# Nanobody variants against a muconolactone isomerase domain

The target was a muconolactone isomerase domain-containing protein from Bacteroidota.

Target sequence: MNRIAVLITMHFDNSKGNFEELRQKEMAHIMNWKENELLDGFFIKSDKDGAMIIFKNIPLQDVVKKVEALPFYPYMQEVRYLNFDKIF

Starting nanobody, numbered sequentially along the chain: QVQLVESGGGLVQAGGSLRLSCAASGSTSGISKMGWYRQAPGKQRELVATIFRNGRTYYADSVKGRFTISRDNAKNTVYLQMNSLKPEDTAVYYCRHTRFGLESSVSYWGQGTQVTVSS

Folding the sequences together gives this model.
């Protein structure tokens, strides 16, 4: 019923050699959340400079802690948290 | 409703050190990240270093190993220790605080402090 959408924009310098390592670690967090039924969606922006993560079944303060622990968090430029009620 | 005041800039010879301070006042609760940007003449403003409220840090490659960002929560102050300064570090340095929050992200900027590194 209640959903929290996280809208992320980020900048990552392509000259850094660790992008793929960070991406794999980030996906491990995402897949763990999916396996624990905490996600209702995960979307990557078409231009690859951001994402949207839809959480379910957890309160905002826990969503914030999870986002701040992500490997890409230091590269996030803007993060917005949106409350939704799922209709269908 | 956050005001940021930078200090500690000046003229220094190459190889020297400076410590910048960014004092924050106003409604400072909920700030997610605090950082330093710089802008050299004729160039775009660039990120130098960030410290997040959970203690994580980020540094631009050009300053890694030479600059250190830190904070004193009791004084609402963020510091940038700049060692082994190079002429390329010459710029106006700006403090920025960002709140990631419901519906929006809000950033606050200081007025800037000049750092000049002579060769």
């Amino acid at each position: 019923m209640n959903r929290i959408a996280v809208l992320i924009t980020m900048h990552f310098d392509n000259s850094k050699g660790n992008f793929e390592e960070l991406r794999q670690k980030e996906m491990a967090h995402i897949m763990n959340w999916k396996e624990n039924e905490l996600l209702d969606g995960f979307f990557i922006k078409s231009d690859k400079d951001g994402a949207m993560i839809i959480f379910k079944n957890i309160p905002l303060q826990d969503v914030v802690k999870k986002v701040e622990a992500l490997p890409f968090y230091p590269y996030m430029q803007e993060v917005r948290y949106l409350n939704f009620d799922k209709i269908f | 409703q956050v005001q940021l005041v930078e200090s500690g800039g000046g003229l220094v010879q190459a190889g020297g050190s400076l410590r910048l301070s960014c004092a924050a006042s106003g409604s400072t609760s909920g700030i997610s990240k605090m950082g330093w940007y710089r802008q050299a003449p004729g160039k775009q403003r660039e990120l130098v270093a960030t410290i997040f409220r959970n203690g994580r840090t980020y540094y631009a490659d050009s300053v890694k190993g030479r600059f250190t960002i830190s904070r004193d929560n009791a004084k609402n102050t963020v510091y940038l220790q700049m060692n082994s300064l190079k002429p390329e570090d010459t710029a106006v340095y700006y403090c920025r605080h960002t709140r990631f929050g419901l519906e929006s992200s809000v950033s606050y900027w200081g007025q800037g402090t000049q750092v000049t590194v002579s060769s």

All structures and binding outcomes here are predictions from modeled interfaces, not measurements.

## The CDR3 strand and the neighboring loops

The first variant combined Phe100→Asn, Gly101→Asp and Glu103→Ile in the binder's CDR3, and was far less likely to bind, by the model. Phe100 had packed against the target's Tyr73 and Gln77 to Val79, while Gly101 and Glu103 made backbone hydrogen bonds with target Tyr81. The variant had no reliable pose. Losing a large nonpolar side chain may have hurt, but no mutation was isolated.

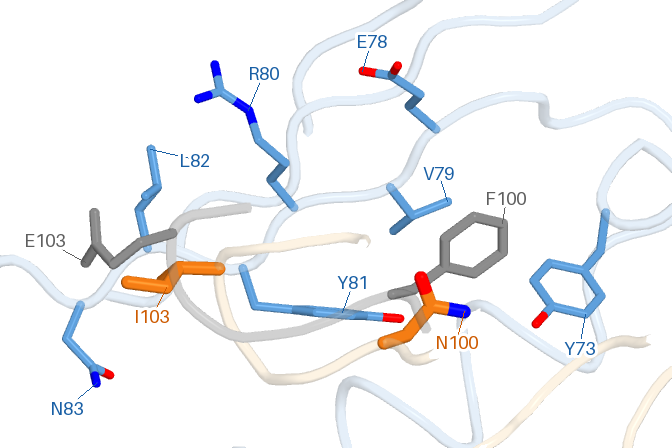
Phe100→Asn and Glu103→Ile overlaid on the earlier pose near target Tyr73 and Tyr81, with old side chains gray, new ones orange and target residues blue. The close-ups each come from a single predicted structure, whose polar contacts are dashed; the description keeps to bonds found in a majority of the models.

Lys33→Trp, Arg56→Lys and Glu103→Tyr together were predicted to diminish binding sharply. Lys33 in CDR1 had hydrogen-bonded to the backbone of target Met76, and Arg56 in CDR2 to that of target Glu68 and Leu70. Backbone carbonyls suit such long, positive donors, which tryptophan and the shorter lysine may have replaced poorly.

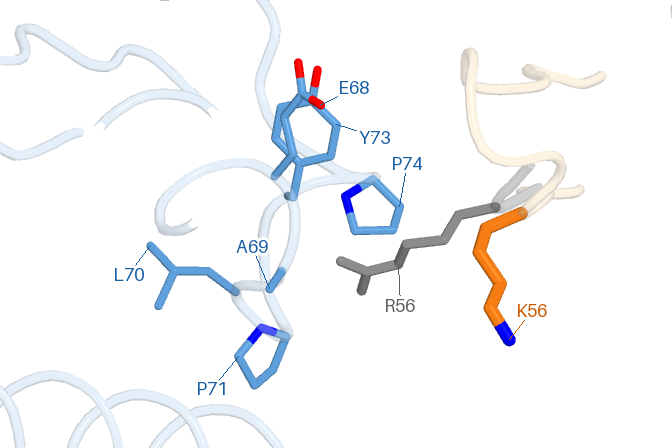
Arg56→Lys overlaid on the earlier pose near target Glu68, Leu70 and Pro74.

With Tyr58→Gly, Leu102→Ile and Ser104→Arg, the nanobody was less likely to bind, by the model. Glycine removed the CDR2 ring that had rested on target Tyr75, isoleucine reshaped the side chain against target Tyr81, and arginine brought a positive charge near target Arg80. Any of these could explain the uncertain pose.

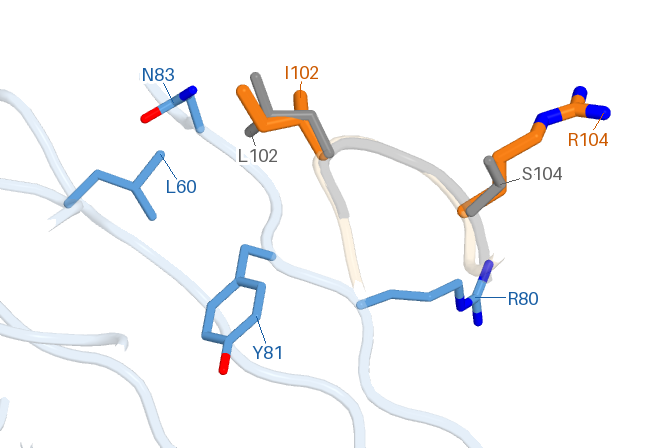
Leu102→Ile and Ser104→Arg near target Arg80 and Tyr81.

Next came Phe52→Pro, Arg56→Lys and Ser105→Asp, and predicted binding fell steeply. Phe52 in CDR2 had lain against the target's Tyr73 and Pro74. Ser105 in CDR3 had touched target Glu78 and hydrogen-bonded to the Val79 backbone. Proline might have distorted CDR2, and aspartate might have repelled Glu78.

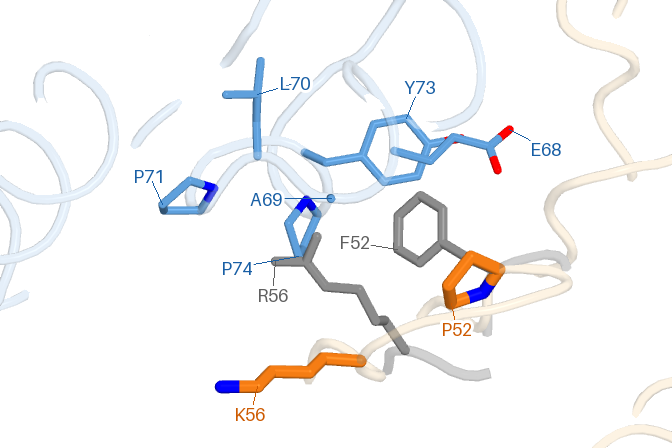
Arg56→Lys and Phe52→Pro overlaid on the earlier pose near target Glu68, Tyr73 and Pro74.

The variant with Tyr58→Phe, Gly101→Leu and Ser105→Lys was much less likely to bind, by the model. Phenylalanine retained a ring for target Tyr75, but the other mutations added bulk where CDR3 ran along the target's Val79 and Tyr81. Crowding was one possible cause, although no dependable pose emerged to confirm it.

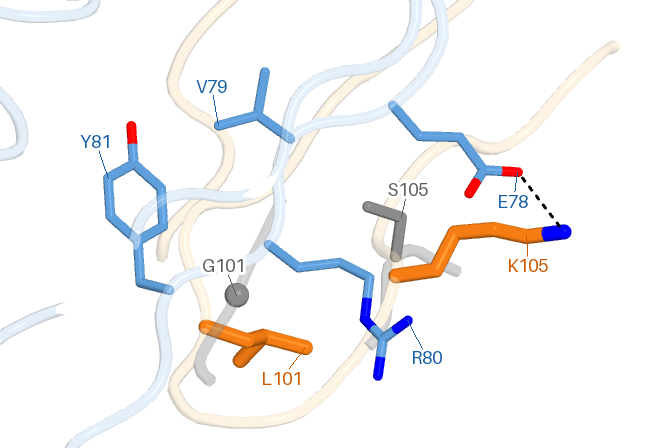
Ser105→Lys and Gly101→Leu near target Glu78 to Tyr81.

Glu103→Leu, made alone, was predicted to diminish binding greatly. Glu103 had paired its backbone with target Tyr81 and packed on target Leu82. Leucine could in principle do both, so these contacts did not explain why the model no longer placed the binder with confidence.

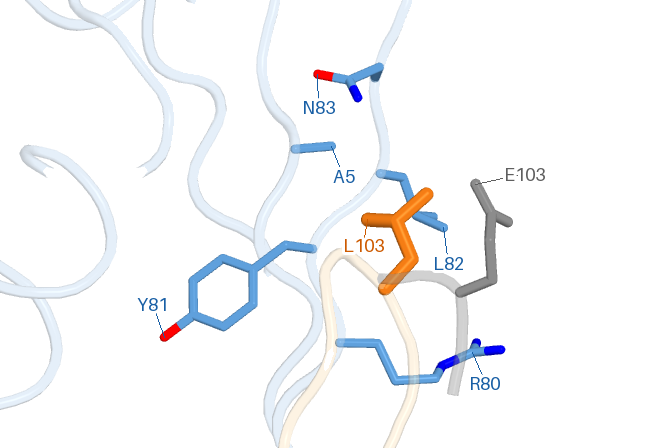
Glu103→Leu overlaid on the earlier pose near target Tyr81 and Leu82.

## Around the target's Tyr73, Pro74 and Tyr75

Combining Phe52→Tyr, Arg56→Ile and Glu103→Tyr left the binder far less likely to bind, by the model. Isoleucine could not supply Arg56's hydrogen bonds to the target backbone, and tyrosine at 52 added a hydroxyl near target Tyr73 and Pro74. With Glu103 also replaced, the cause remained open.

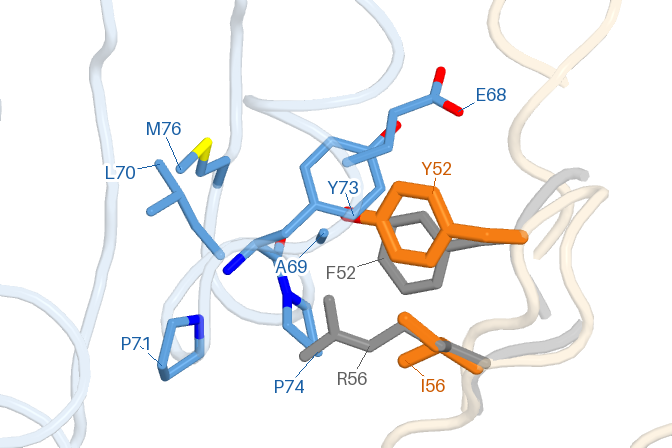
Phe52→Tyr and Arg56→Ile overlaid on the earlier pose near target Leu70, Tyr73 and Pro74.

Ser32→Thr, Thr57→Leu and Tyr58→Phe together were predicted to boost binding. Thr32 in CDR1 brushed target Glu68 as well as Tyr73, which serine had already grazed. Leu57 lightly touched target Pro74, where threonine had made no lasting contact, and Phe58 still packed on target Tyr75. A little more nonpolar surface may have helped, though the contacts changed only subtly. This became the best design so far, with all three mutations carried forward.

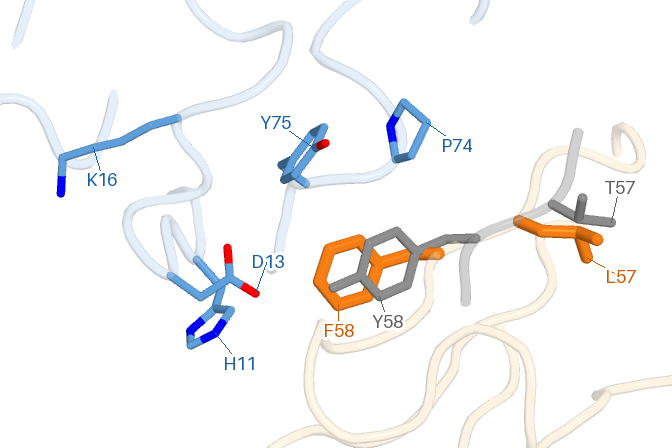
Tyr58→Phe and Thr57→Leu near target Pro74 and Tyr75.

Against that design, Thr32→Ser, Lys33→Glu and Val106→Pro were predicted to diminish binding severely. Lys33 had been donating hydrogen bonds to the backbone of target Met76 and Gln77, which a carboxylate cannot do. Val106 had no regular target contact, but proline there could have bent CDR3.

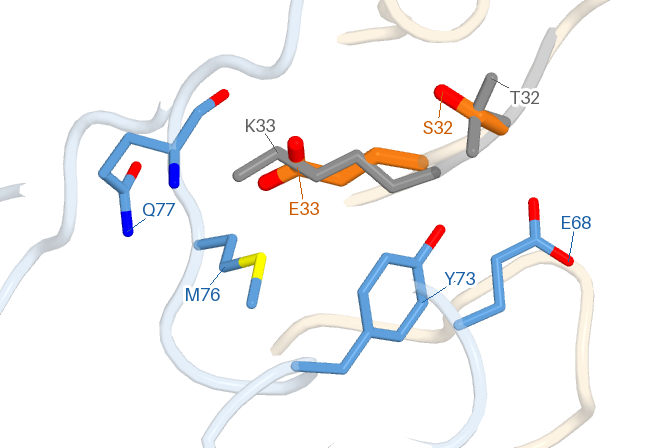
Lys33→Glu and Thr32→Ser overlaid on the earlier pose near target Tyr73, Met76 and Gln77.

A variant carrying Thr28→Ile, Phe52→Ala and Glu103→Leu was far less likely to bind, by the model. Thr28 in CDR1 had not engaged the target steadily, whereas alanine at 52 removed the ring against target Tyr73 and Pro74. Glu103→Leu had already been damaging alone and might have sufficed here.

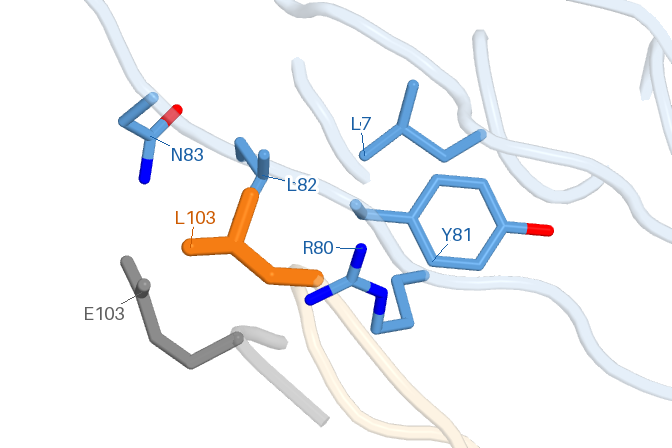
Glu103→Leu overlaid on the earlier pose near target Arg80 to Leu82.

For Arg53→Lys, Leu57→Arg and Ser104→Phe, the prediction was a large drop in binding. Arg53 in CDR2 had formed a salt bridge with target Glu68, and lysine kept the charge but changed its reach and geometry. The other mutations placed bulky groups at light contacts with target Pro74 and Arg80. Their separate effects were unresolved.

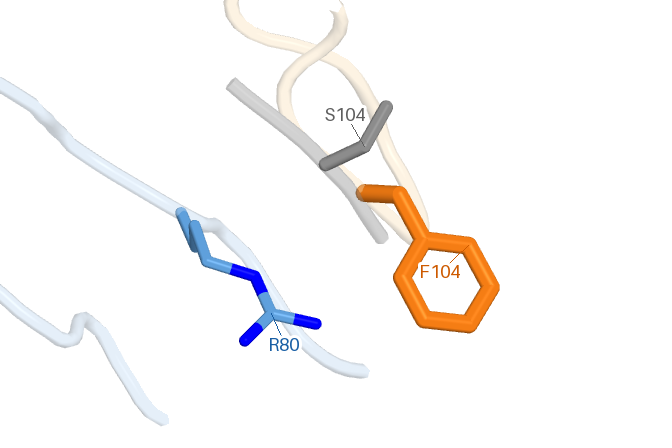
Ser104→Phe beside target Arg80.

Phe52→Tyr, Phe58→Leu and Ser105→Arg made binding much less likely, by the model. They altered the rings lying against target Tyr73 to Tyr75 and put a long side chain beside target Glu78. Arginine's charge complemented that glutamate, but its size may have been unsuitable.

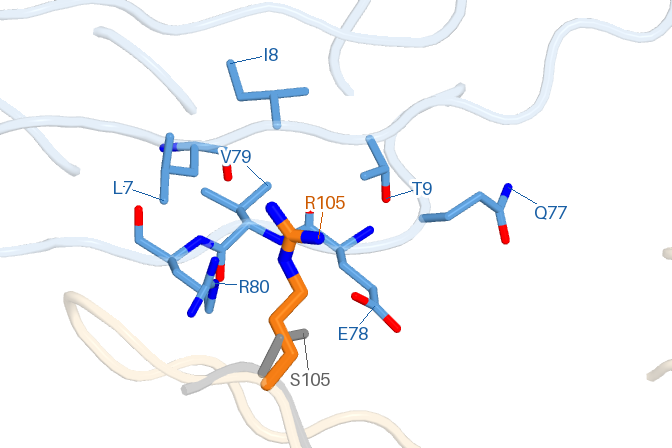
Ser105→Arg overlaid on the earlier pose near target Gln77 to Arg80.

## Along the target strand from Gln77 to Leu82

Glu103→Leu was tested alone on the best design so far, and was again predicted to diminish binding greatly. Here Glu103's only steady contact had been its backbone hydrogen bond with target Tyr81, so lost packing on target Leu82 was an unlikely explanation.

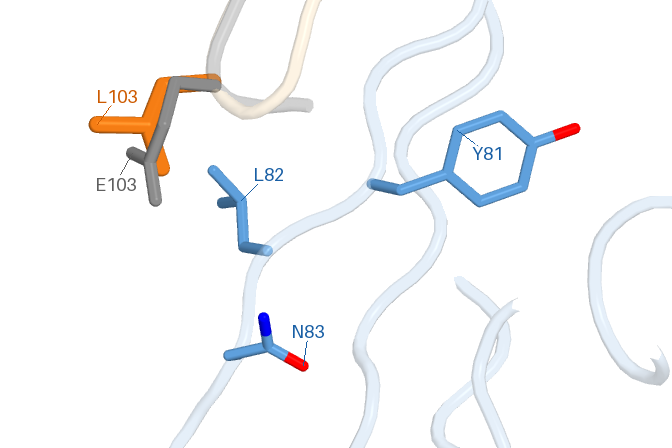
Glu103→Leu overlaid on the earlier pose near target Tyr81 to Asn83.

With Ser105→Thr alone, the nanobody was more likely to bind, by the model. Threonine kept the packing on target Glu78 and restored the hydrogen bond to the target's Val79 backbone, which Ser105 had made at the start but no longer held. Threonine retains a hydroxyl, and its branched side chain favors an extended backbone, which plausibly steadied CDR3 against the target strand. The mutation was carried forward.

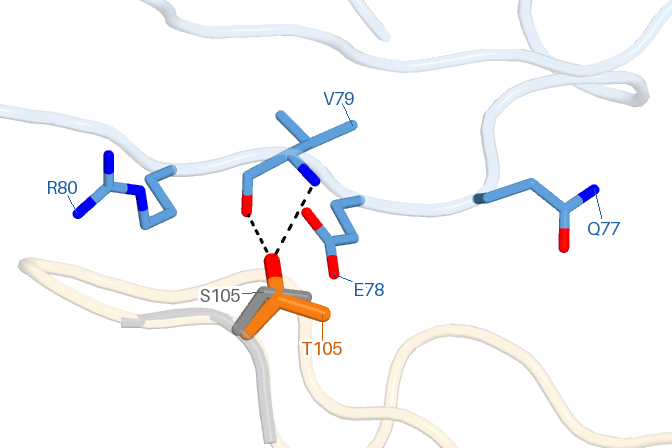
Ser105→Thr beside target Glu78 and Val79.

On this background, Glu103→Leu was once more predicted to diminish binding sharply. Glu103 had been contacting target Tyr81 and Leu82, and the variant lacked a trustworthy pose. The same result on different backgrounds suggested that the glutamate mattered in a way its contacts did not reveal.

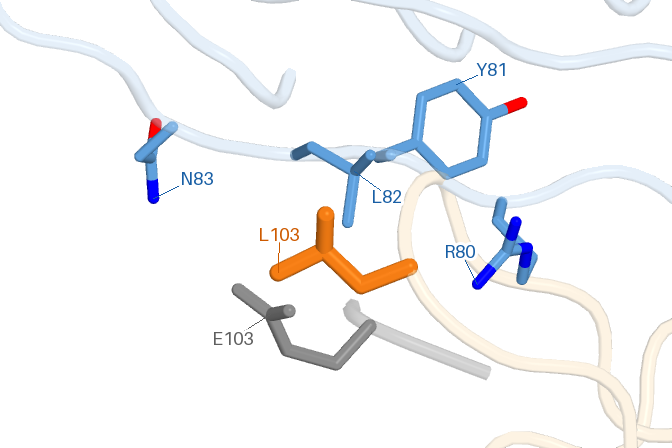
Glu103→Leu overlaid on the earlier pose near target Arg80 to Asn83.

Phe58→Pro, Phe100→Val and Leu102→Ile yielded a variant far less likely to bind, by the model. Phe58 had covered target Pro74 and Tyr75, Phe100 had spanned target Tyr73 and Met76 to Val79, and Leu102 had met target Tyr81. The replacements were nonpolar too, so size and shape may have mattered more than hydrophobicity.

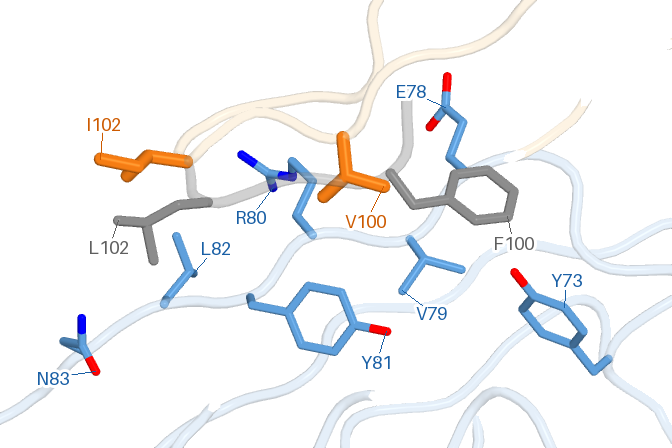
Phe100→Val and Leu102→Ile overlaid on the earlier pose near target Tyr73, Val79 and Tyr81.

Phe52→Leu, Phe100→Leu and Ser104→Ile together were predicted to boost binding. The binder shifted on the target. Leu52 kept target Tyr73 but left Pro74, and Leu100 exchanged phenylalanine's contacts for target Val64 and Tyr81. Ile104 packed on target Glu78 and Arg80, whereas serine had only grazed Val79 and Arg80.

Elsewhere, the binder's Thr32 gained packing on target Glu68 and Tyr73 and a hydrogen bond to Tyr73. The binder's Asn54 and Arg56 lost their hydrogen bonds to the target's Glu68 backbone, and Arg56 also left Pro74. The new packing apparently outweighed these losses, although no mutation could be credited alone. All three were kept.

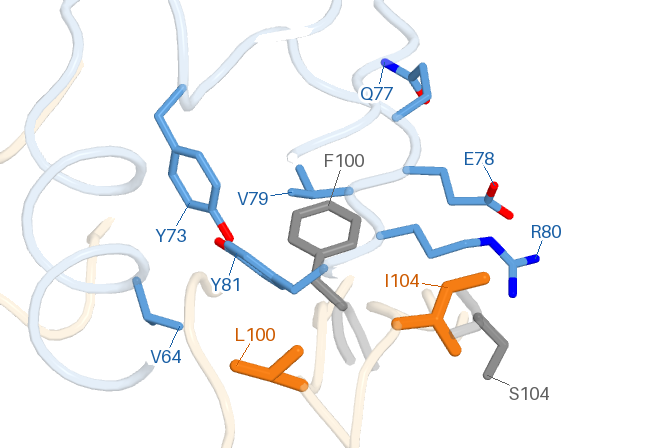
Phe100→Leu and Ser104→Ile near target Val64, Glu78, Arg80 and Tyr81.

## CDR1 against the target backbone

Lys33→Glu, on its own, was predicted to diminish binding drastically. In the shifted pose, Lys33 had packed on target Tyr73 and hydrogen-bonded to the backbone of target Tyr73, Pro74 and Met76. Glutamate would face those carbonyl oxygens with a negative charge and no donor, a likely reason the variant found no convincing pose.

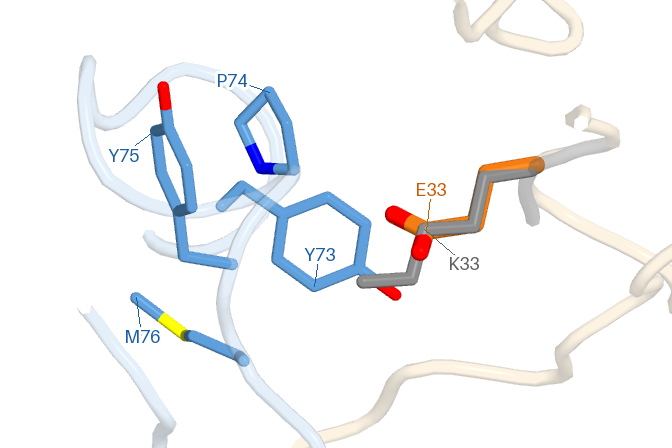
Lys33→Glu overlaid on the earlier pose near target Tyr73 to Met76.

## The interface as a whole

The best design overall carried Ser32→Thr, Phe52→Leu, Thr57→Leu, Tyr58→Phe, Phe100→Leu, Ser104→Ile and Ser105→Thr. By the model, it was far more likely to bind than the starting nanobody, and its interface was predicted with confidence.

Final sequence: QVQLVESGGGLVQAGGSLRLSCAASGSTSGITKMGWYRQAPGKQRELVATILRNGRLFYADSVKGRFTISRDNAKNTVYLQMNSLKPEDTAVYYCRHTRLGLEITVSYWGQGTQVTVSS

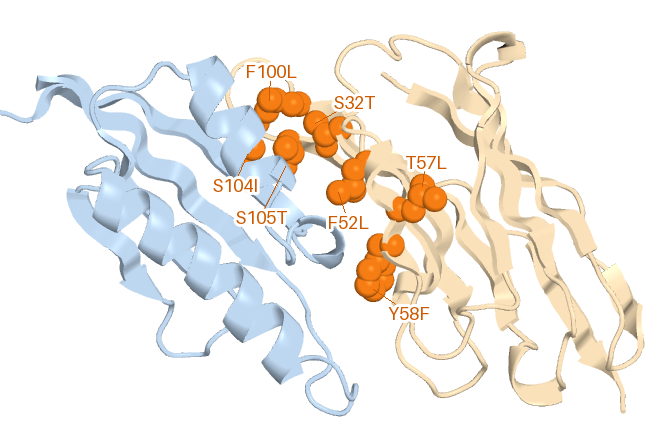
The final complex, with the target pale blue, the binder pale orange and side chains that differ from the start shown as orange spheres.

The predictions favored a CDR3 that paired backbone to backbone with target Val79 and Tyr81, through Thr105 and Glu103. Single mutations supported threonine over serine at 105 and glutamate over leucine at 103. Medium-sized nonpolar side chains completed this region, with Leu100 against target Val64 and Tyr81, and Ile104 against target Glu78 and Arg80.

Around target Tyr73 to Tyr75, the predictions favored packing from the binder's Thr32, Leu52, Phe58 and framework Leu47. Positively charged donors suited the nearby backbone, above all the binder's Lys33, along with Arg56 at target Ala69 and Leu70, and Arg96 at target Gln77. Salt bridges joined the binder's Arg53 to target Glu68 and its framework Glu46 to target Lys16.

The clearest mutations to avoid were Lys33→Glu and Glu103→Leu. Prolines at binder positions 52, 58 or 106, charged residues at 105 and replacements of Gly101 or Arg56 also accompanied poorer predictions, but only in combinations, so they warranted caution rather than firm rules.